The nanobody covered a mostly helical patch on a sigma-70 family RNA polymerase sigma factor. Leucines and a cysteine made the middle of this patch hydrophobic, a short loop bordered it, and charged side chains lined the rim. All structures and binding effects described here came from computation rather than measurement.

Target sequence: MADPMTMSRLKAYRRNASAIEDIKAELSGKYVADSISVCTPPSYTPHSTRIDGFLPSGDTLSLLCEQARLEREQRSVEEFIKGIEDYQTRRMFVLKFIKGKTYLQIAMQVSGGRMSESGVRMKIQRYLQEK

Starting nanobody: EVQLLESGGGEVQPGGSLRLSCAASGFTMSNYHNSWYRQAPGKQREWVSVISHEGIILYAESVKGRFTISRDNAKNTLYLQMSSLRAEDTAVYYCTSSEPRRDHDRPSPTYWGQGTLVTVKP

Folding the sequences together gives this model.
Amino acid sequence: MADPMTMSRLKAYRRNASAIEDIKAELSGKYVADSISVCTPPSYTPHSTRIDGFLPSGDTLSLLCEQARLEREQRSVEEFIKGIEDYQTRRMFVLKFIKGKTYLQIAMQVSGGRMSESGVRMKIQRYLQEK
Amino acid sequence: EVQLLESGGGEVQPGGSLRLSCAASGFTMSNYHNSWYRQAPGKQREWVSVISHEGIILYAESVKGRFTISRDNAKNTLYLQMSSLRAEDTAVYYCTSSEPRRDHDRPSPTYWGQGTLVTVKP
């Protein structure tokens, strides 16, 4: 059962992308400092030959779970936007939520200024309401 | 009183299947990350699988495709369905619960069960 896409989830996309990068940086430091790995996340293959002392800390497991959760959310947002049939509407969503453009920038880029920034905002809001 | 109680261990032939259960009491399991760990004789304890409080599931590479973790929130019970068992899966299996990451303090597993023995006969 898929949860409905909301403005809140879309607005979180860029924040979540930053959080994923922060988690990756923290995990990279943990692997160097620990020099130990007996667990593999879905996207990671262990390289260590040490047998003893290999337990991922609860900290590491929590970070891996949070990364996976955020990556699933990011894919859900991306798939929602990819599924928008109307090209102009889809492009507005990409520019707003993926690229982080302002409504004014979107209005200029999508219609050459023919559509107002409030027009862009309204079209996005109406599309989410109709879904 | 907080308790994690594993069951379902036993002897099995290579290629066989077992289902481990872990009943929790004294706390709500779904508010935690719930993991299975195992320890073979003479070896250090190793992580097997986790289901997070939000339902994210991860597996160690050595068990991926063969083991399935699940949680029944109504029964406050964690499961590990093991299939295609191999001799190297012989170990004491432990159920654990860890507080989710919230800030700079990152706890190790908060609760541990006593373990259940799985023996895969050579």

Numbering is sequential along each chain and follows no antibody scheme. Every replacement was in the nanobody, and each mutant was built on the best design so far and compared with it.

## Mutant 1

Arg102→Gly + His104→Lys changed two CDR3 residues that had no steady contact with the target. The calculation favored the pair, and both were carried forward. In a shifted pose, Lys104 just reached target Asp59, while Gly102 made no lasting contact. Charge attraction or a more flexible loop may have helped, though the contacts explained little.

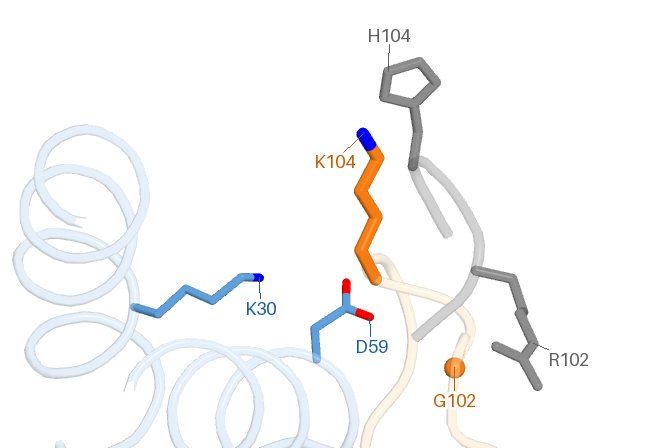
His104→Lys + Arg102→Gly are overlaid near target Lys30 and Asp59, with old side chains gray, new ones orange and target residues blue. Throughout, dashed lines are the polar contacts of just the one model drawn; only those that persist from model to model count as bonds in the text.

## Mutant 2

His33→Leu + Ser52→Trp replaced a CDR1 histidine hydrogen-bonded to target Ser62 and a CDR2 serine resting against target Cys65. This mutant ranked far worse and could not be placed reliably on the target. Tryptophan may have been too large for the serine's space, but this pair alone could not separate the two effects.

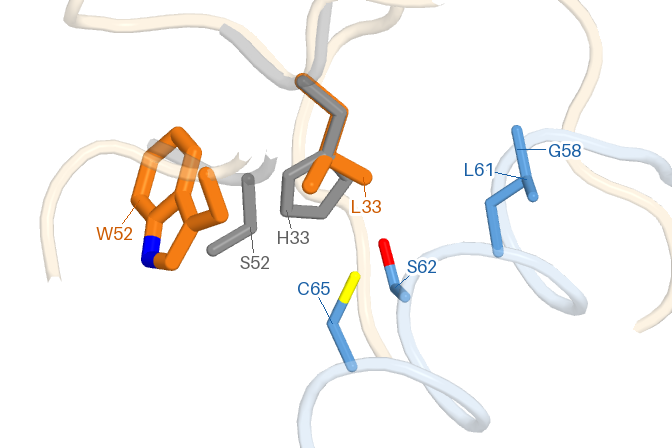
His33→Leu + Ser52→Trp are laid onto the earlier pose beside target Leu61, Ser62 and Cys65.

## Mutant 3

In Ser52→Trp + Ile56→Val, the original CDR2 residues lay against target Cys65 and Arg69, respectively. The result was strongly disfavored, again without a dependable pose. Valine is only one carbon smaller than isoleucine, so suspicion fell mainly on the tryptophan.

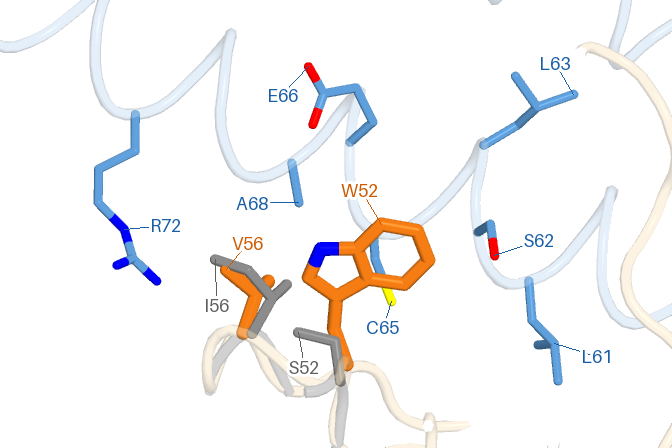
Ser52→Trp + Ile56→Val are laid onto the earlier pose near target Cys65, Ala68 and Arg72.

## Mutant 4

Pro100→His + Lys104→Ser altered CDR3 where the proline grazed target Ser62 and the lysine grazed target Asp59. It ranked worse, and its placement was uncertain. Losing either proline's rigidity or lysine's charge could have been responsible.

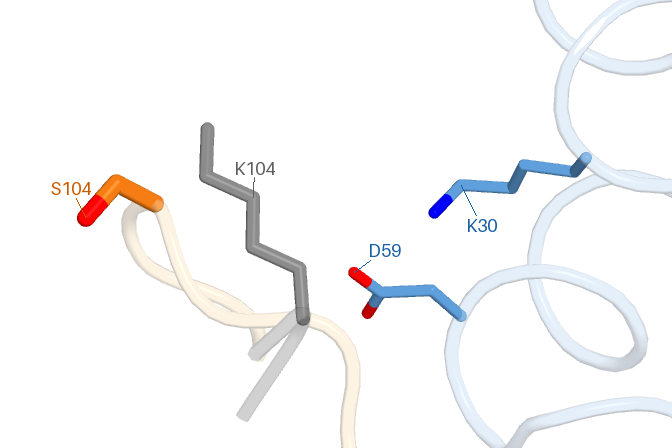
Lys104→Ser is laid onto the earlier pose near target Lys30 and Asp59.

## Mutant 5

Ser52→Trp + Arg101→Tyr changed the serine beside target Cys65 and a CDR3 arginine that then had no steady partner. The calculation heavily disfavored it and found no convincing pose. All three mutants carrying Trp52 had now fared badly with different companions, suggesting too little room against the target helix.

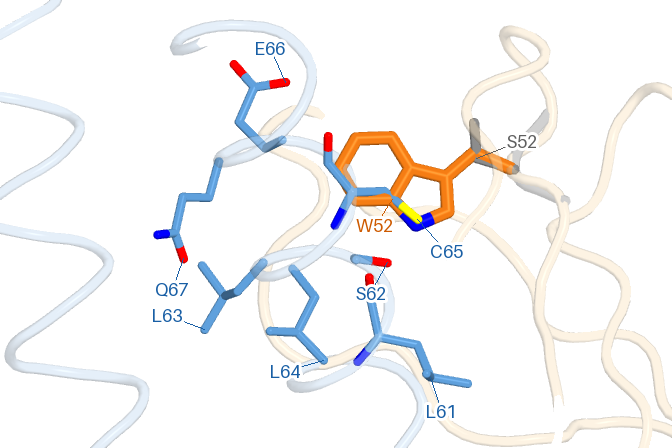
Ser52→Trp is laid onto the earlier pose along target Leu61 through Gln67.

## Mutant 6

Val50→Tyr + Ser108→Leu enlarged a CDR2 valine nestled against target Leu61 and Cys65 and a CDR3 serine lying on target Gly58. The ranking was far worse, with no trustworthy placement. Both sites were already in contact, so either larger side chain might have pushed the surfaces apart.

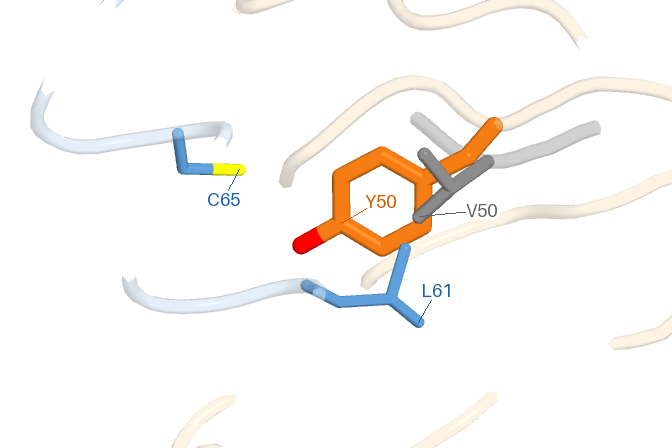
Val50→Tyr is shown with target Leu61 and Cys65.

## Mutant 7

Leu58→Ile + Gly102→Arg reshaped a CDR2 contact with target Leu64 and Cys65 and restored arginine where glycine had no steady partner. The mutant was disfavored, and its pose was unresolved. Isoleucine branches closer to the backbone and may have fitted less well, although the returning arginine could also have mattered.

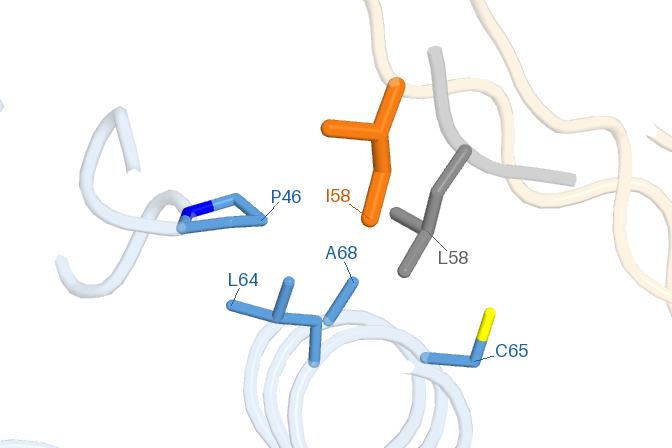
Leu58→Ile is shown among target Pro46, Leu64, Cys65 and Ala68.

## Mutant 8

Before Glu99→Tyr + Gly102→Lys, the CDR3 glutamate only brushed target Ser62, and the glycine touched nothing consistently. The ranking hardly moved, so neither replacement was kept. The pose shifted, leaving Tyr99 without a steady partner and Lys102 just within reach of target Glu26. Both probably sat too peripherally to contribute much.

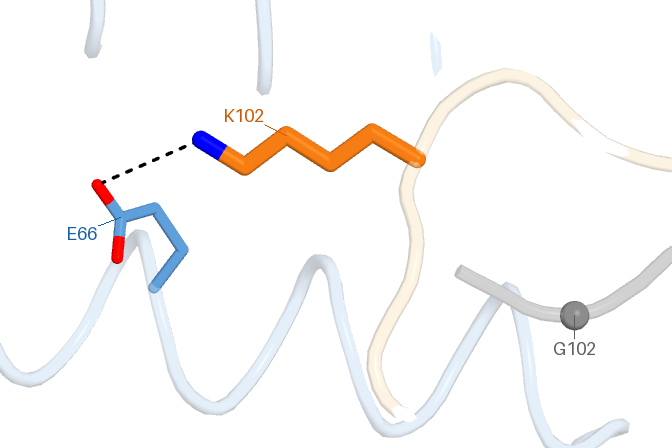
Gly102→Lys is shown near target Glu66, with the old binder laid onto the new pose.

## Mutant 9

Ile56→Tyr + Lys104→Arg replaced the isoleucine leaning on target Arg69 and the lysine skimming target Asp59. This combination ranked far worse and gave no reliable pose. Since arginine preserved the positive charge, the bulky ring in CDR2 seemed the likelier cause.

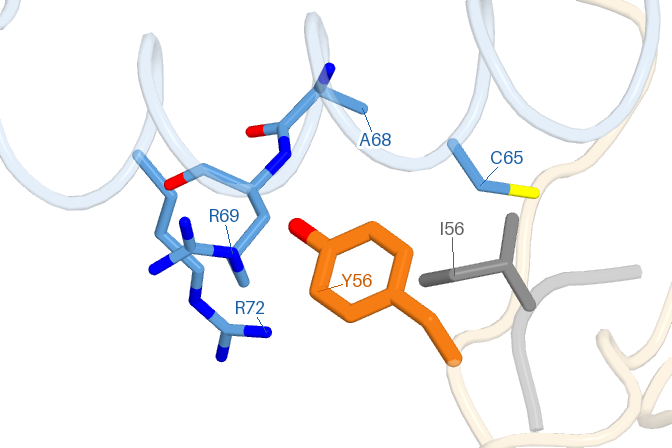
Ile56→Tyr appears beside target Cys65, Ala68, Arg69 and Arg72.

## Mutant 10

Glu54→Tyr + Glu99→Ser removed two negative charges. Glu54 in CDR2 had formed a salt bridge with target Arg69 while sitting near the like-charged target Glu66, and Glu99 had lightly touched target Ser62. The calculation rated the mutant about the same, and it was set aside.

In a shifted pose, Tyr54 lay against target Cys65 and Arg69 and hydrogen-bonded to target Glu66 and the backbone of Cys65 and Glu66. Ser99 still brushed target Ser62. The new contacts may simply have offset the lost salt bridge.

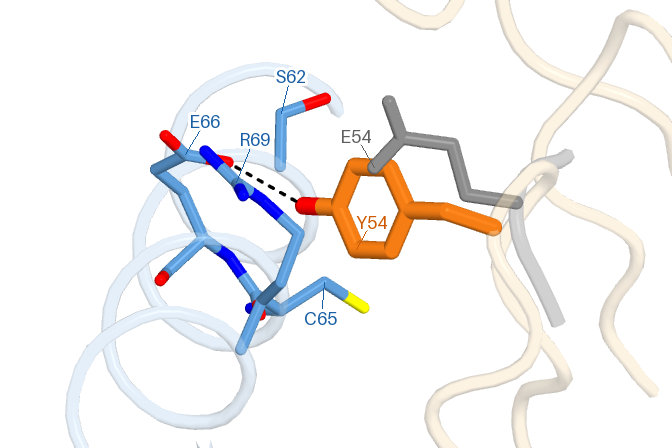
Glu54→Tyr appears with target Ser62, Cys65, Glu66 and Arg69.

## Mutant 11

Ser35→Tyr + Gly102→Leu changed a CDR1 serine in faint contact with target Leu61 and the unengaged CDR3 glycine. It was strongly disfavored, and no credible pose emerged. A faint contact need not mean spare room, and tyrosine may have crowded the center of the interface, though Leu102 could not be excluded.

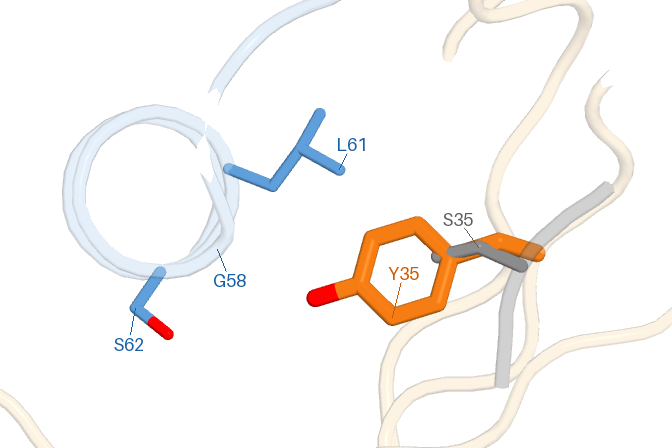
Ser35→Tyr is shown by target Gly58, Leu61 and Ser62.

## Mutant 12

His33→Leu + Gly55→Asp replaced the histidine hydrogen-bonded to target Ser62 and a CDR2 glycine with no steady contact. The mutant ranked far better and became the best design so far.

The pose shifted, and Leu33 settled against target Leu61 and Ser62, while Asp55 found no lasting partner. Leucine plausibly suited this hydrophobic stretch better than histidine, although an indirect effect of Asp55 remained possible. The result also pointed to Trp52 as the trouble in mutant 2.

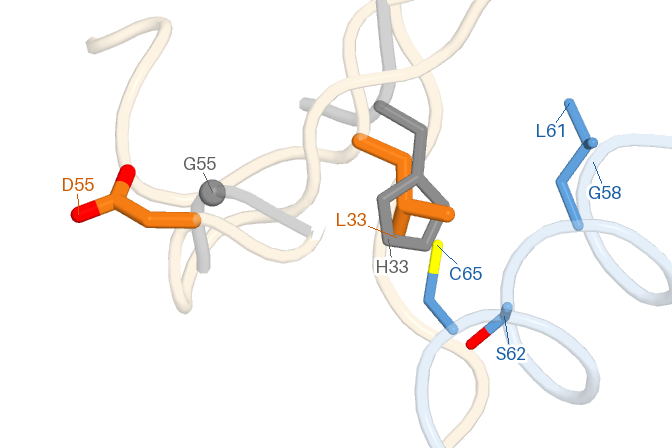
His33→Leu + Gly55→Asp are shown with target Gly58, Leu61, Ser62 and Cys65.

## Mutant 13

Ser52→Gly + Arg101→Leu started from the new pose, where Ser52 still met target Cys65. Arg101 now formed a salt bridge with target Glu26, lay against target Asp59 and made a backbone hydrogen bond with target Ser62. The calculation disfavored the pair.

Gly52 lost its contact, and Leu101 rested on target Ser62 and Leu63. As the pose moved, nanobody Glu54 gained a salt bridge to target Arg72, but framework Arg45 lost its contact with target Leu55, and framework Trp47 its backbone hydrogen bond to target Phe54. The losses apparently outweighed the gains.

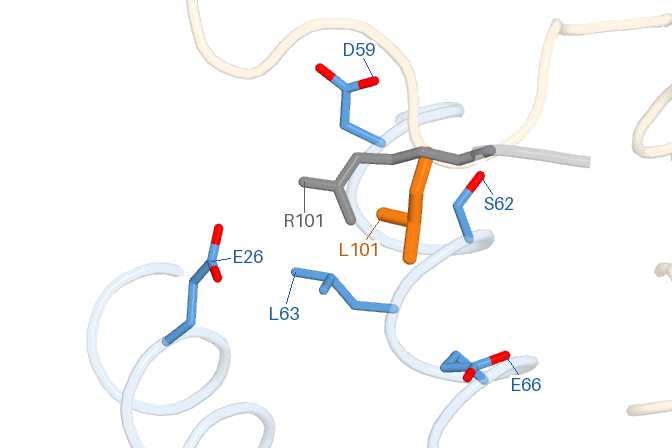
Arg101→Leu appears among target Glu26, Asp59, Ser62 and Leu63.

## Mutant 14

Glu54→Asp + Ser98→Thr + Asp103→Ser + Ser108→Pro combined one CDR2 replacement with three in CDR3. Glu54 had paired with target Arg69, Ser98 had grazed target Gly58, and the other two lacked steady contacts in this pose. The mutant ranked better, and all four were carried forward.

Asp54 kept the salt bridge, still near target Glu66. Thr98 sat against target Gly58 and Pro108 against target Asp59, with which nanobody Arg101 gained a salt bridge. Threonine and proline restrict backbone motion and may have steadied CDR3, but no single replacement could be credited.

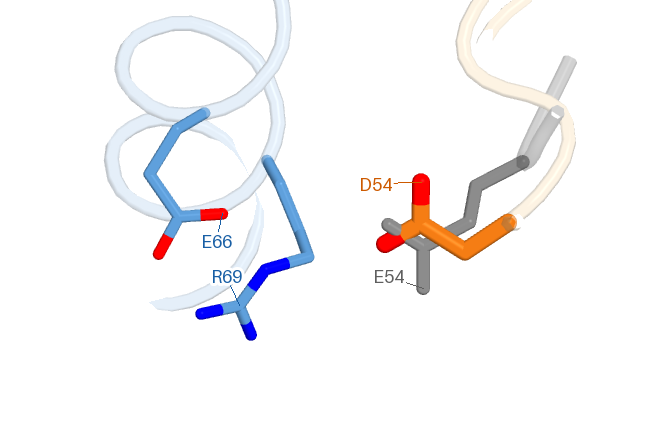
Glu54→Asp is shown beside target Glu66 and Arg69.

## Mutant 15

In Leu33→Phe + Leu58→Met + Pro107→His + Thr110→Asn, the first leucine had covered target Leu61 and Ser62, and the second target Leu64 and Cys65. In CDR3, Pro107 had no steady partner and Thr110 just reached target Gly58. The set ranked far worse, with no dependable placement. Disturbing both leucine contacts was a plausible cause, as was losing the proline's rigidity.

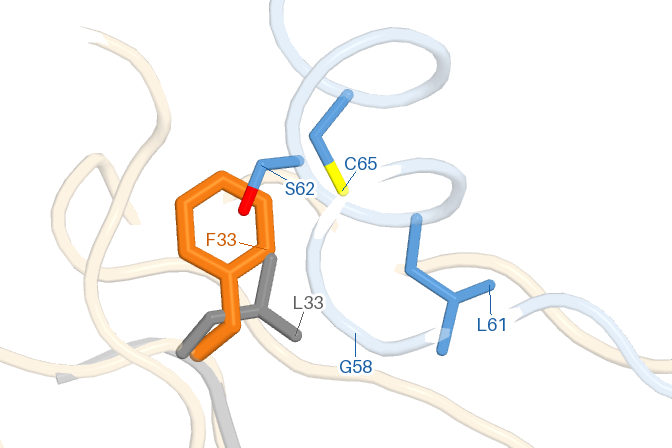
Leu33→Phe is laid onto the earlier pose near target Leu61, Ser62 and Cys65.

## Mutant 16

Ser35→Gly + Arg101→Ser shortened two side chains. The serine had brushed target Leu61, while the arginine had bridged to target Glu26 and Asp59 and lain along target Ser62 and Leu63. The calculation strongly disfavored this mutant. Neither new residue held a contact, and in the shifted pose nanobody Val50 lost target Cys65. Removing the arginine's network probably mattered most, though Gly35 may have contributed.

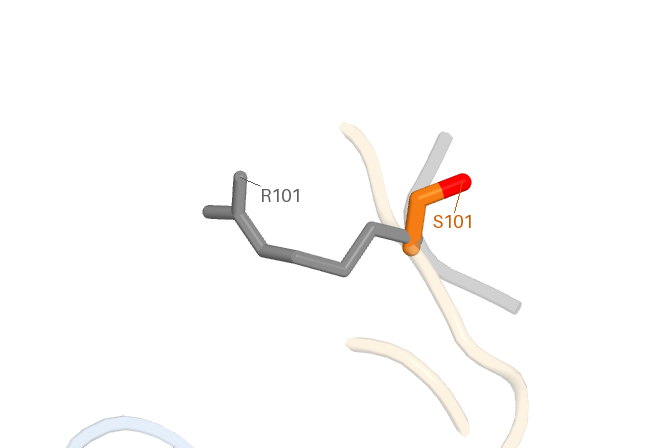
Arg101→Ser is shown with the old binder laid onto the new pose and no target residue close enough to draw.

## The design and its interface

Mutant 14 was the best overall and ranked far better than the start, with moderate confidence in its predicted interface. It carried His33→Leu + Glu54→Asp + Gly55→Asp + Ser98→Thr + Arg102→Gly + Asp103→Ser + His104→Lys + Ser108→Pro.

Final nanobody: EVQLLESGGGEVQPGGSLRLSCAASGFTMSNYLNSWYRQAPGKQREWVSVISHDDIILYAESVKGRFTISRDNAKNTLYLQMSSLRAEDTAVYYCTSTEPRGSKDRPPPTYWGQGTLVTVKP

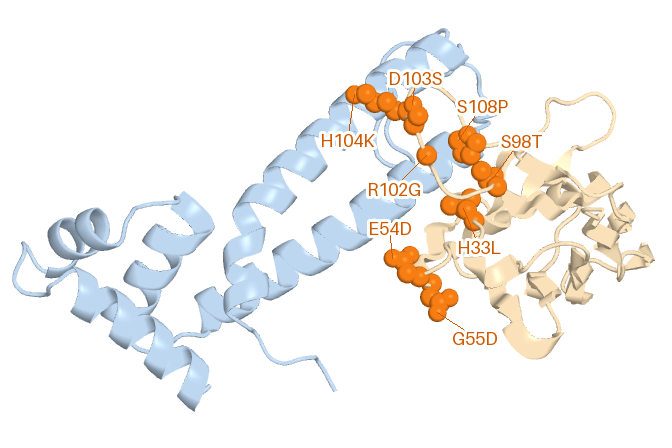
The final complex shows the target in pale blue and the nanobody in pale orange, with side chains that differ from the start as orange spheres.

The predictions favored medium-sized aliphatic side chains over the target's Leu61, Leu64 and Cys65, supplied by nanobody Leu33, Val50, Ile56 and Leu58, with a small serine at 52. Framework Tyr37, Arg45 and Trp47, which were never varied, held the target loop from Phe54 to Pro56.

At the rim, the preferred design directed Arg101 toward target Glu26 and Asp59, with compact Thr98 and Pro108 over target Gly58 and Asp59. An acid at nanobody position 54 paired with target Arg69, although tyrosine appeared tolerable there. The predictions argued against giving up Arg101 and, most consistently, against large aromatic replacements at nanobody positions 33, 35, 50, 52 and 56. Those were always tested alongside other changes, but every mutant carrying one ranked far worse.